Side-chain substitutions in a nanobody designed against a bacterial YcfA-like protein

The target, a bacterial YcfA-like protein: MSKWGKLITRICNLSKDLRFDELRKVLESCGYEMNAPRSGSSHYTFRKQGCAPITIPKHEPIKKVYVEMVRQIVESEAENDEDAE

The starting nanobody: DVQLVESGGGLVQPGGSLRLSCAASGFTFSTRSMGWFRQAPGKEREFIGAIILIEGSTYYAVSEKGRFTISRDNSKNTLYLQMNSLRPEDTAVYYCAADRRENSLVFRFDNLYWGQGTLVTVSS

Predicted starting complex, target first:
């Protein structure tokens, strides 16, 4: 199993040891672009056309809800591929 | 039956304020991400902002303009859009939208229920 496949598996299993940069890489692979937070904030905004922006704090360990959010994004991209967009 | 009914639109002078309401029925309100869009004459529909549900808190994503505020009242199954310092270019039909999926943490524009819209006209 590839390094990428292992990362996706950890996200789908809601692993508790995921780092912010791992979630960032997956979001960017799904077409999101990260914007730096305003001064004094640890919350990073990810934007993609056709979706509302999402915000994830850069605090480790990453809370499960943010891993679940990324899982939903990954699962949505897989469904689109099957439906031949 | 899912229904989203916007209200509160009307004629307002530049610099004025309006609060739009979106009464929702036919689904469990507290489990749905919801948002606001608008479409000005001759323009494409524009995303204004959304409330995205996150465990332990409600996350808000709002327009970059700073003049609009989105809120919700789960006890009344109602989403609100507070608009301040209105300008003629804010003239548009305003639409309420709700995610078709429960417990979605991602608000995709291609998977929404839509209201019929309420007209806001900003003119002297």
């Amino acid at each position: 199993m590839s390094k990428w496949g292992k990362l996706i598996t950890r996200i789908c299993n809601l692993s508790k040891d995921l780092r912010f940069d791992e979630l960032r890489k997956v979001l960017e692979s799904c077409g999101y672009e990260m914007n730096a937070p305003r001064s004094g904030s640890s919350h990073y905004t990810f934007r993609k056309q056709g979706c509302a922006p999402i915000t994830i704090p850069k605090h480790e360990p990453i809370k499960k809800v943010y891993v679940e959010m990324v899982r939903q994004i990954v699962e949505s991209e897989a469904e689109n591929d099957e439906d031949a967009e | 039956d899912v229904q989203l009914v916007e209200s509160g639109g009307g004629l307002v002078q530049p610099g004025g304020s309006l609060r739009l309401s979106c009464a929702a029925s036919g689904f469990t309100f507290s489990t749905r991400s919801m948002g606001w869009f608008r479409q000005a004459p001759g323009k494409e529909r524009e995303f204004i902002g959304a409330i995205i549900l996150i465990e332990g808190s409600t996350y808000y994503a709002v327009s970059e303009k700073g003049r609009f505020t989105i809120s919700r009242d789960n006890s009344k199954n109602t989403l609100y859009l507070q608009m301040n310092s209105l300008r003629p270019e804010d003239t548009a039909v305003y639409y309420c939208a709700a995610d078709r999926r429960e417990n979605s943490l991602v608000f995709r524009f291609d998977n929404l229920y839509w209201g019929q819209g309420t007209l806001v006209t900003v003119s002297s």

The site combined a target loop, Gly50 to Pro53, with a helical face carrying Val65, Glu68, Met69, Gln72, Ile73 and Ser76. The nanobody's CDR3 spanned both, with Leu105 and Val106 against the helix and Phe107 and Phe109 along the loop. Its CDR2 reached the helix through Ile54, and its framework Phe47 lay against target Ala52. Numbering is sequential along each chain and follows no antibody scheme. All structures and effects on binding described here were computed, and none was measured at the bench.

The first variant combined Y59H in CDR2 with S104Q in CDR3 and was predicted to improve binding. Tyr59 had rested on target Thr55, whereas histidine found no stable partner, and residue 104 only grazed target Gln72 before and after. Binder Arg108 also ceased to sit near target Lys48, which may have eased repulsion between two positive charges. This comparison could not apportion the credit, and both substitutions went into the baseline, the best design so far.

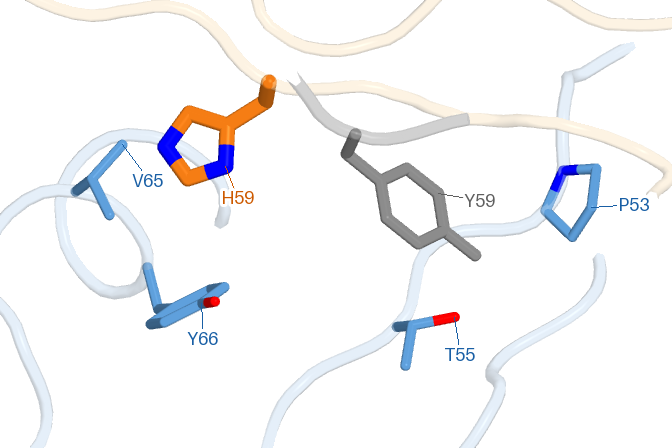
Y59H, with the old side chain in gray, the new one in orange, and target Pro53, Thr55, Val65 and Tyr66 in blue. These views use one predicted model apiece and draw its polar contacts as dashes; some don't hold up in repeat predictions, and the text doesn't count them.

H59Q with L105I was predicted to impair binding greatly. Residue 59 still lacked a partner, and Ile105 kept leucine's packing on target Glu68, Met69 and Gln72, plus its backbone hydrogen bond to Gln72. Binder Arg108 was again near target Lys48. That repulsion, or isoleucine's branching close to the backbone, may have contributed.

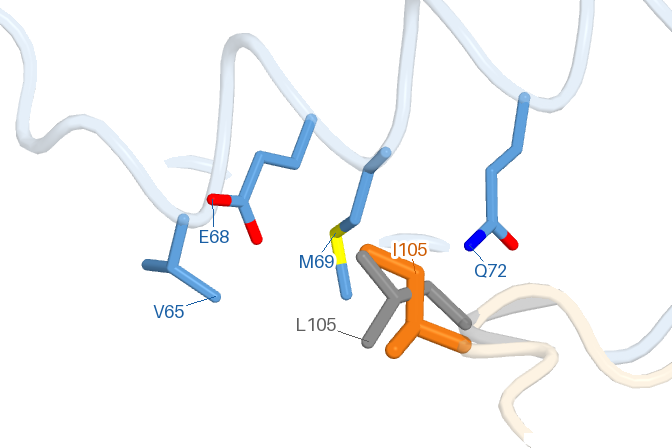
L105I beside target Val65, Glu68, Met69 and Gln72.

F109P alone caused a large drop in predicted binding. Phe109 had covered target Gly50, Cys51 and Ala52 and made a backbone-to-backbone hydrogen bond with Gly50. With proline, the nanobody could not be placed reliably. Proline lacks both an aromatic ring and an amide hydrogen, so it plausibly disturbed packing and backbone pairing together.

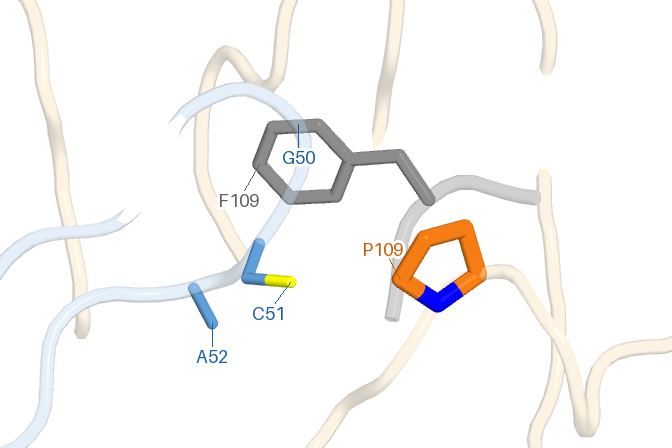
F109P with target Gly50, Cys51 and Ala52.

Pairing H59Y with F109L strongly impaired modelled binding. Leu109 kept the hydrogen bond to target Gly50 and the packing on Gly50 and Cys51, but no longer reached Ala52. Tyr59 now met target Tyr66 and Met69, binder Ile54 met target Glu68, and binder Val106 met target Ile54. These additions did not rescue the variant, perhaps because coverage of the loop mattered more.

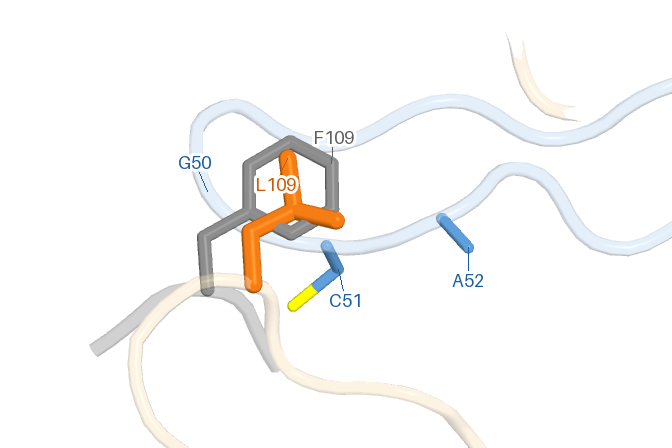
F109L against target Gly50, Cys51 and Ala52.

Q104S together with F109Y was predicted to impair binding. Residue 104 remained at the fringe of target Gln72, while Tyr109 preserved phenylalanine's contacts and added a hydrogen bond to the backbone of target Cys51. A new hydrogen bond need not repay the cost of stripping water from a polar group, though either substitution could have been responsible.

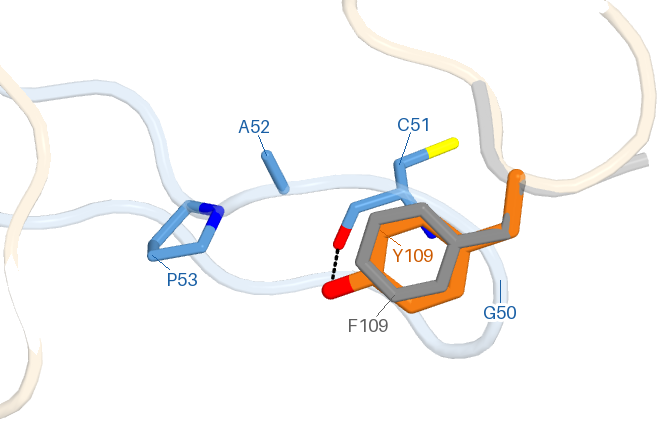
F109Y alongside target Gly50, Cys51, Ala52 and Pro53.

With R101K and F109D, predicted binding fell sharply. Arg101 in CDR3 had only brushed target Glu79, whereas Phe109 had lain across the loop, and the new complex had no dependable arrangement. A short, charged aspartate seems a poor replacement for that ring, but its effect was not isolated.

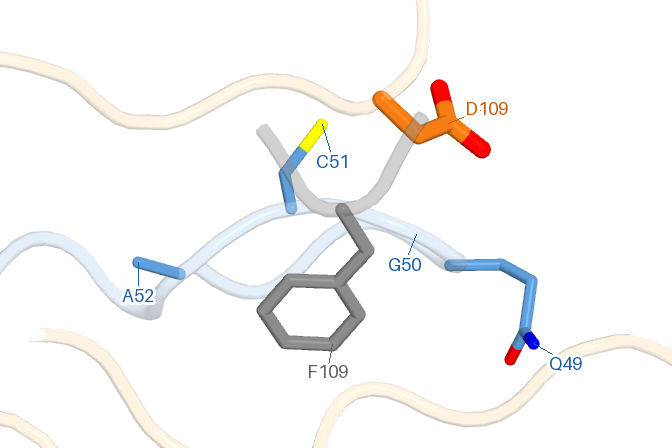
F109D near target Gln49, Gly50, Cys51 and Ala52.

F109H was predicted to impair binding severely. The defined contacts with target Gly50 to Ala52 gave way to an uncertain placement. Histidine is flat and aromatic but smaller and more polar than phenylalanine, which suggests that a ring alone was not enough.

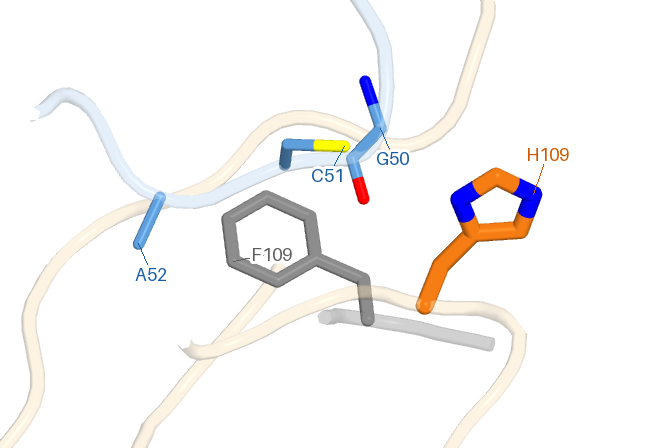
F109H next to target Gly50, Cys51 and Ala52.

D110T, in CDR3, improved predicted binding. Asp110 had made marginal contact with target Gly50, threonine made no lasting contact, and binder Phe47 lost its packing on target Pro53. These contacts do not explain the gain, although removing a charge at the edge of the interface might have helped. Thr110 joined His59 and Gln104 in the baseline.

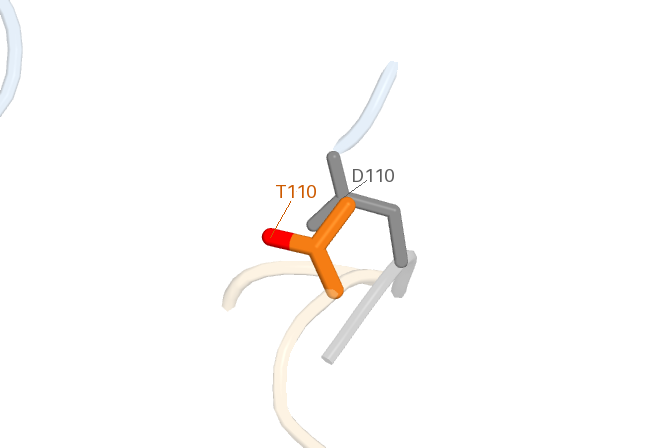
D110T, with no target residue close enough to be drawn.

On this baseline, F109W was predicted to impair binding. Tryptophan retained the backbone hydrogen bond to target Gly50 and the packing from Gly50 to Ala52. With no contact lost, one possible reading is that the bulkier double ring fitted the same surface less comfortably.

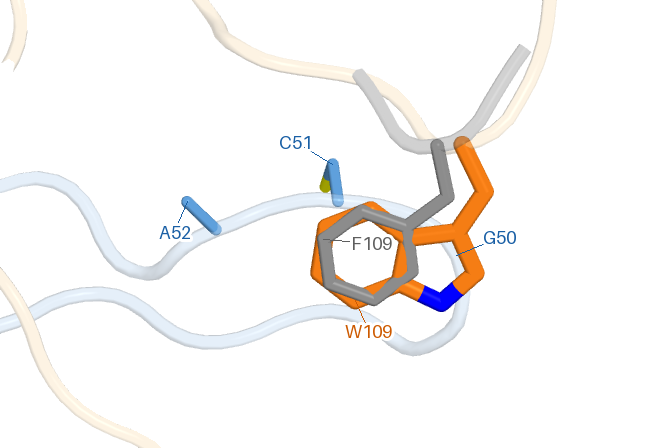
F109W with target Gly50, Cys51 and Ala52.

F109K brought a large loss of computed binding. Where phenylalanine had held the target loop, lysine left the nanobody without a reliable position. Its flexible chain and charged tip probably could not stand in for a flat, nonpolar face.

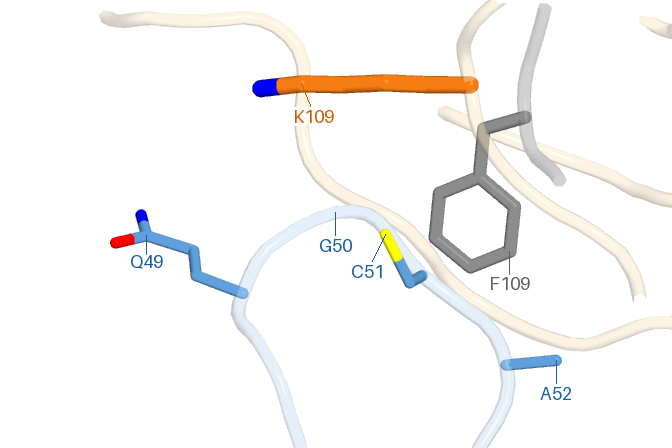
F109K beside target Gln49, Gly50, Cys51 and Ala52.

I52Y, in CDR2, was predicted to impair binding greatly. Ile52 had just grazed target Met69, while tyrosine packed against target Ala52 and hydrogen-bonded to the backbone of Pro53. The nanobody shifted, and its Val106 traded target Ile73 for Met69. Target Ala52 lost both its packing with binder Phe47 and its backbone hydrogen bond with binder Phe107. The larger side chain appears to have won its contacts by displacing more useful ones.

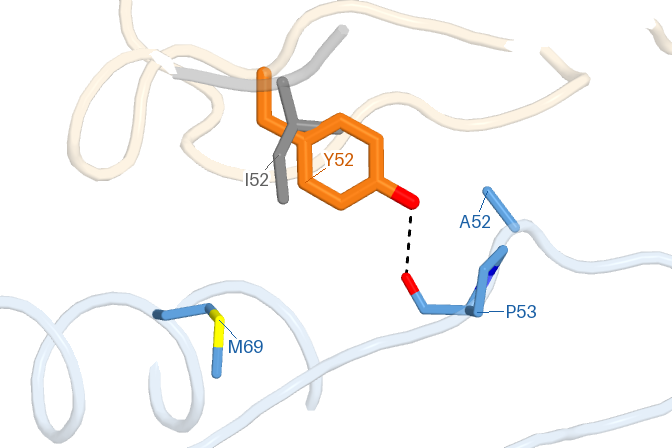
I52Y among target Ala52, Pro53 and Met69.

Combining I52F with F109V left predicted binding much weaker. No trustworthy arrangement replaced the light touch of Ile52 on target Met69 and the loop contacts of Phe109. Added bulk at 52 and shorter reach at 109 were both plausible causes.

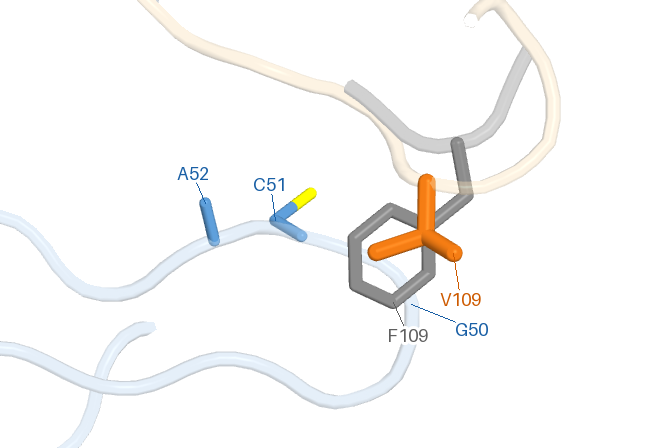
F109V near target Gly50, Cys51 and Ala52.

Q104S by itself strongly impaired predicted binding. Both side chains made only glancing contact with target Gln72, so the contacts offer no explanation. This reversal did isolate one of the first variant's substitutions, showing that Gln104 mattered in the current baseline, possibly by shaping CDR3.

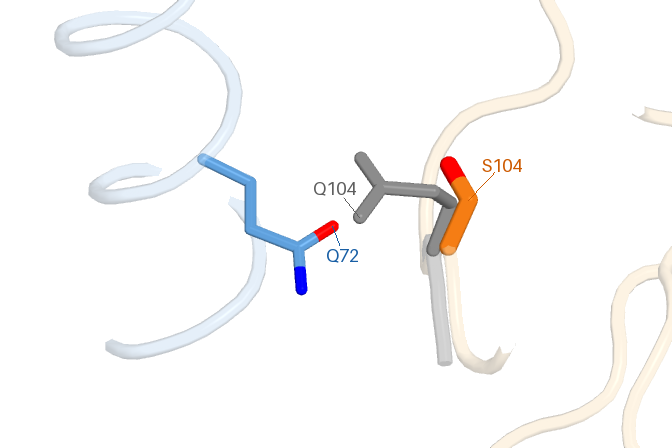
Q104S with target Gln72.

I54V with F107Y was expected to impair binding by a wide margin. The shorter Val54 kept target Val65 but lost Met69, while Tyr107 preserved the packing and backbone hydrogen bond with target Ala52. Reduced hydrophobic contact with the helix was the visible change, but the added hydroxyl could also have carried a cost.

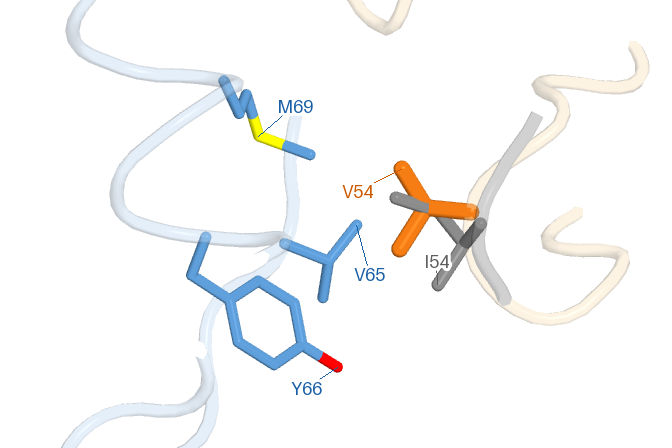
I54V facing target Val65, Tyr66 and Met69.

For V106I plus F109L, the prediction was a large impairment of binding. Binder Val106 had nestled against target Ile54 and Ile73, and Phe109 against the loop, but the variant's placement was unresolved. Leu109 had allowed a defined complex earlier, so crowding at 106 is possible, although the two backgrounds also differed elsewhere.

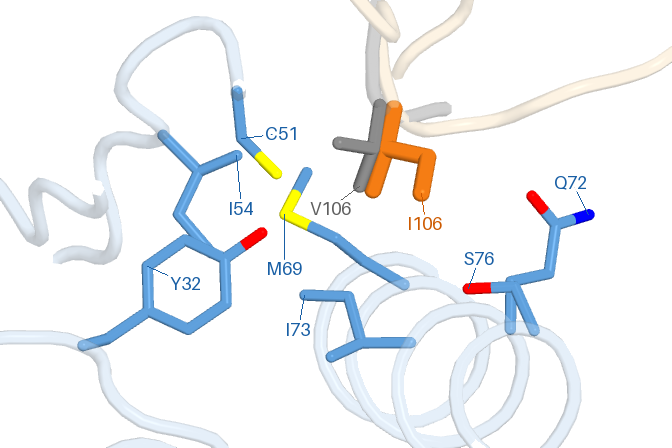
V106I amid target residues including Tyr32, Ile54, Met69 and Ile73.

I54H and R108N together sharply reduced modelled binding. His54 kept target Val65 but exchanged packing on Met69 for a hydrogen bond to Glu68. Asn108 lay against target Cys51, giving up arginine's hydrogen bond to the backbone of target Gln72, and the nanobody shifted. Both positions thus lost a link to the helix, which the new contacts apparently did not make up for.

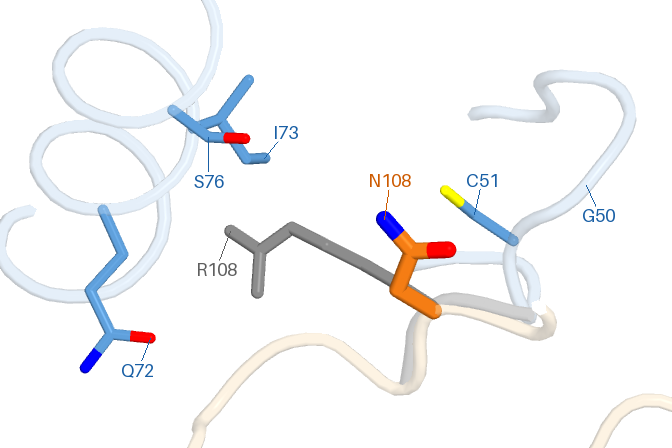
R108N with target Gly50, Cys51, Gln72, Ile73 and Ser76.

Q104S with F109Y, now in the presence of Thr110, was predicted to impair binding greatly. Ser104 again skimmed target Gln72, and Tyr109 again added a hydrogen bond to the backbone of target Cys51. This time the nanobody moved, and its Arg108 came near target Lys48. Since Q104S alone had been very costly, tyrosine could not be assigned the blame.

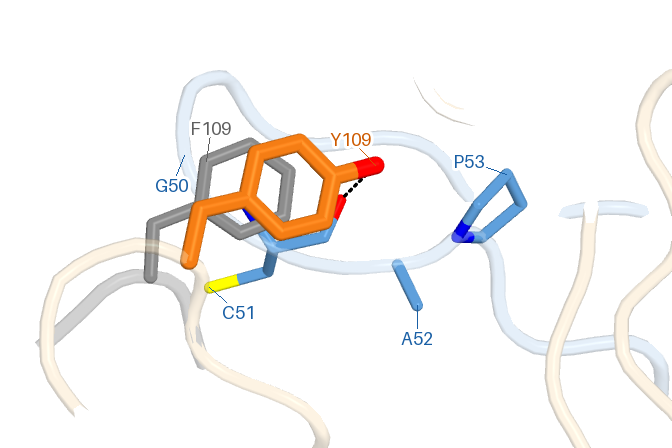
F109Y beside target Gly50, Cys51, Ala52 and Pro53.

R108S produced a steep fall in predicted binding. The hydrogen bond to the backbone of target Gln72 disappeared, leaving only faint contact with target Gly50 and Cys51. Serine, like asparagine, was probably too short to reach the helix from here.

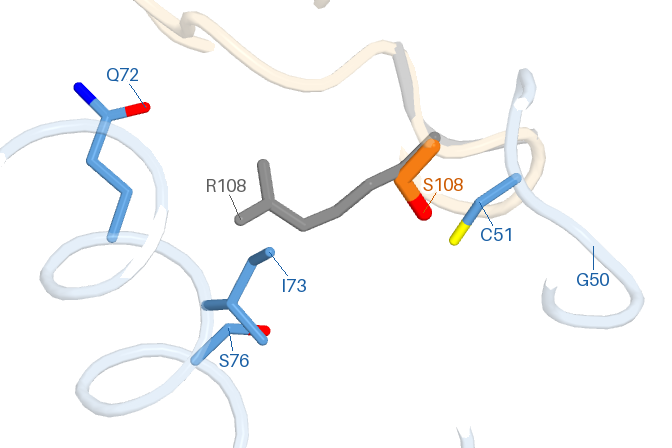
R108S near target Gly50, Cys51, Gln72, Ile73 and Ser76.

E55W, in CDR2, was predicted to impair binding severely. Glu55 had touched target Val65 in the starting design, but it had no persistent partner in the baseline, and tryptophan gained none. Direct contacts do not account for this result.

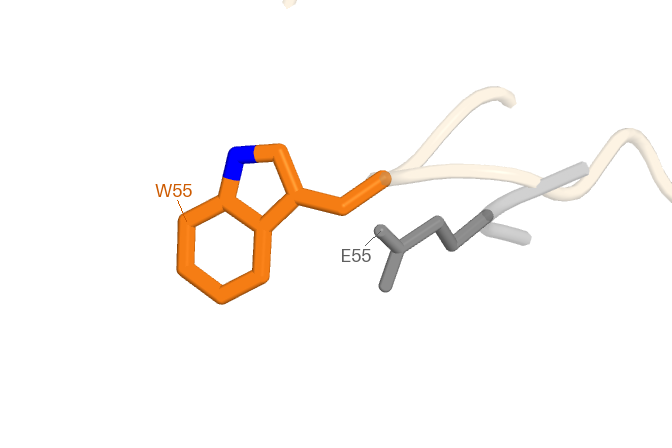
E55W, with the old binder laid onto the new pose and no target residue close enough to be drawn.

The best design overall carried Y59H, S104Q and D110T. Its predicted binding was far better than that of the starting nanobody, and its interface was modelled with moderate confidence.

Its sequence: DVQLVESGGGLVQPGGSLRLSCAASGFTFSTRSMGWFRQAPGKEREFIGAIILIEGSTHYAVSEKGRFTISRDNSKNTLYLQMNSLRPEDTAVYYCAADRRENQLVFRFTNLYWGQGTLVTVSS

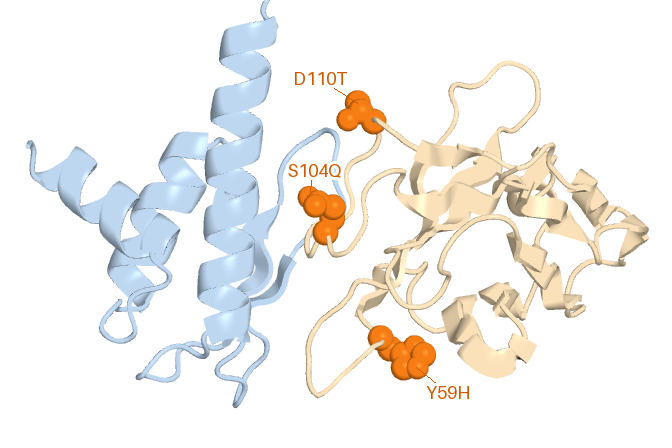
The whole final complex, with the target in pale blue, the binder in pale orange and the side chains that differ from the start as orange spheres.

For this target, the predictions favored a CDR3 that bridged loop and helix. Along the loop, binder Phe107 and Phe109 paired their backbones with target Ala52 and Gly50, and binder Phe47 added packing on Ala52. Position 109 did best with the flat, nonpolar ring of phenylalanine. Along the helix, aliphatic side chains supplied the packing, with binder Ile54 and Leu105 on target Val65 and Met69, and binder Val106 between target Ile73 and the strand residue Ile54. Alternatives at those three positions were only tested in pairs. Target Gln72 formed hydrogen bonds with the backbone of binder Asn103 and Leu105 and, through its own backbone, with the long side chain of binder Arg108.

Around that core, the predictions favored glutamine at binder position 104, threonine at 110 and glutamate over tryptophan at 55, despite little direct contact. They disfavored proline, charged or small polar residues at 109, aromatic bulk at 52 and shorter side chains at 108, and they hinted that Arg108 is best kept away from target Lys48. They also argued against judging a substitution by its new hydrogen bonds, since every variant that added one fared worse than its baseline.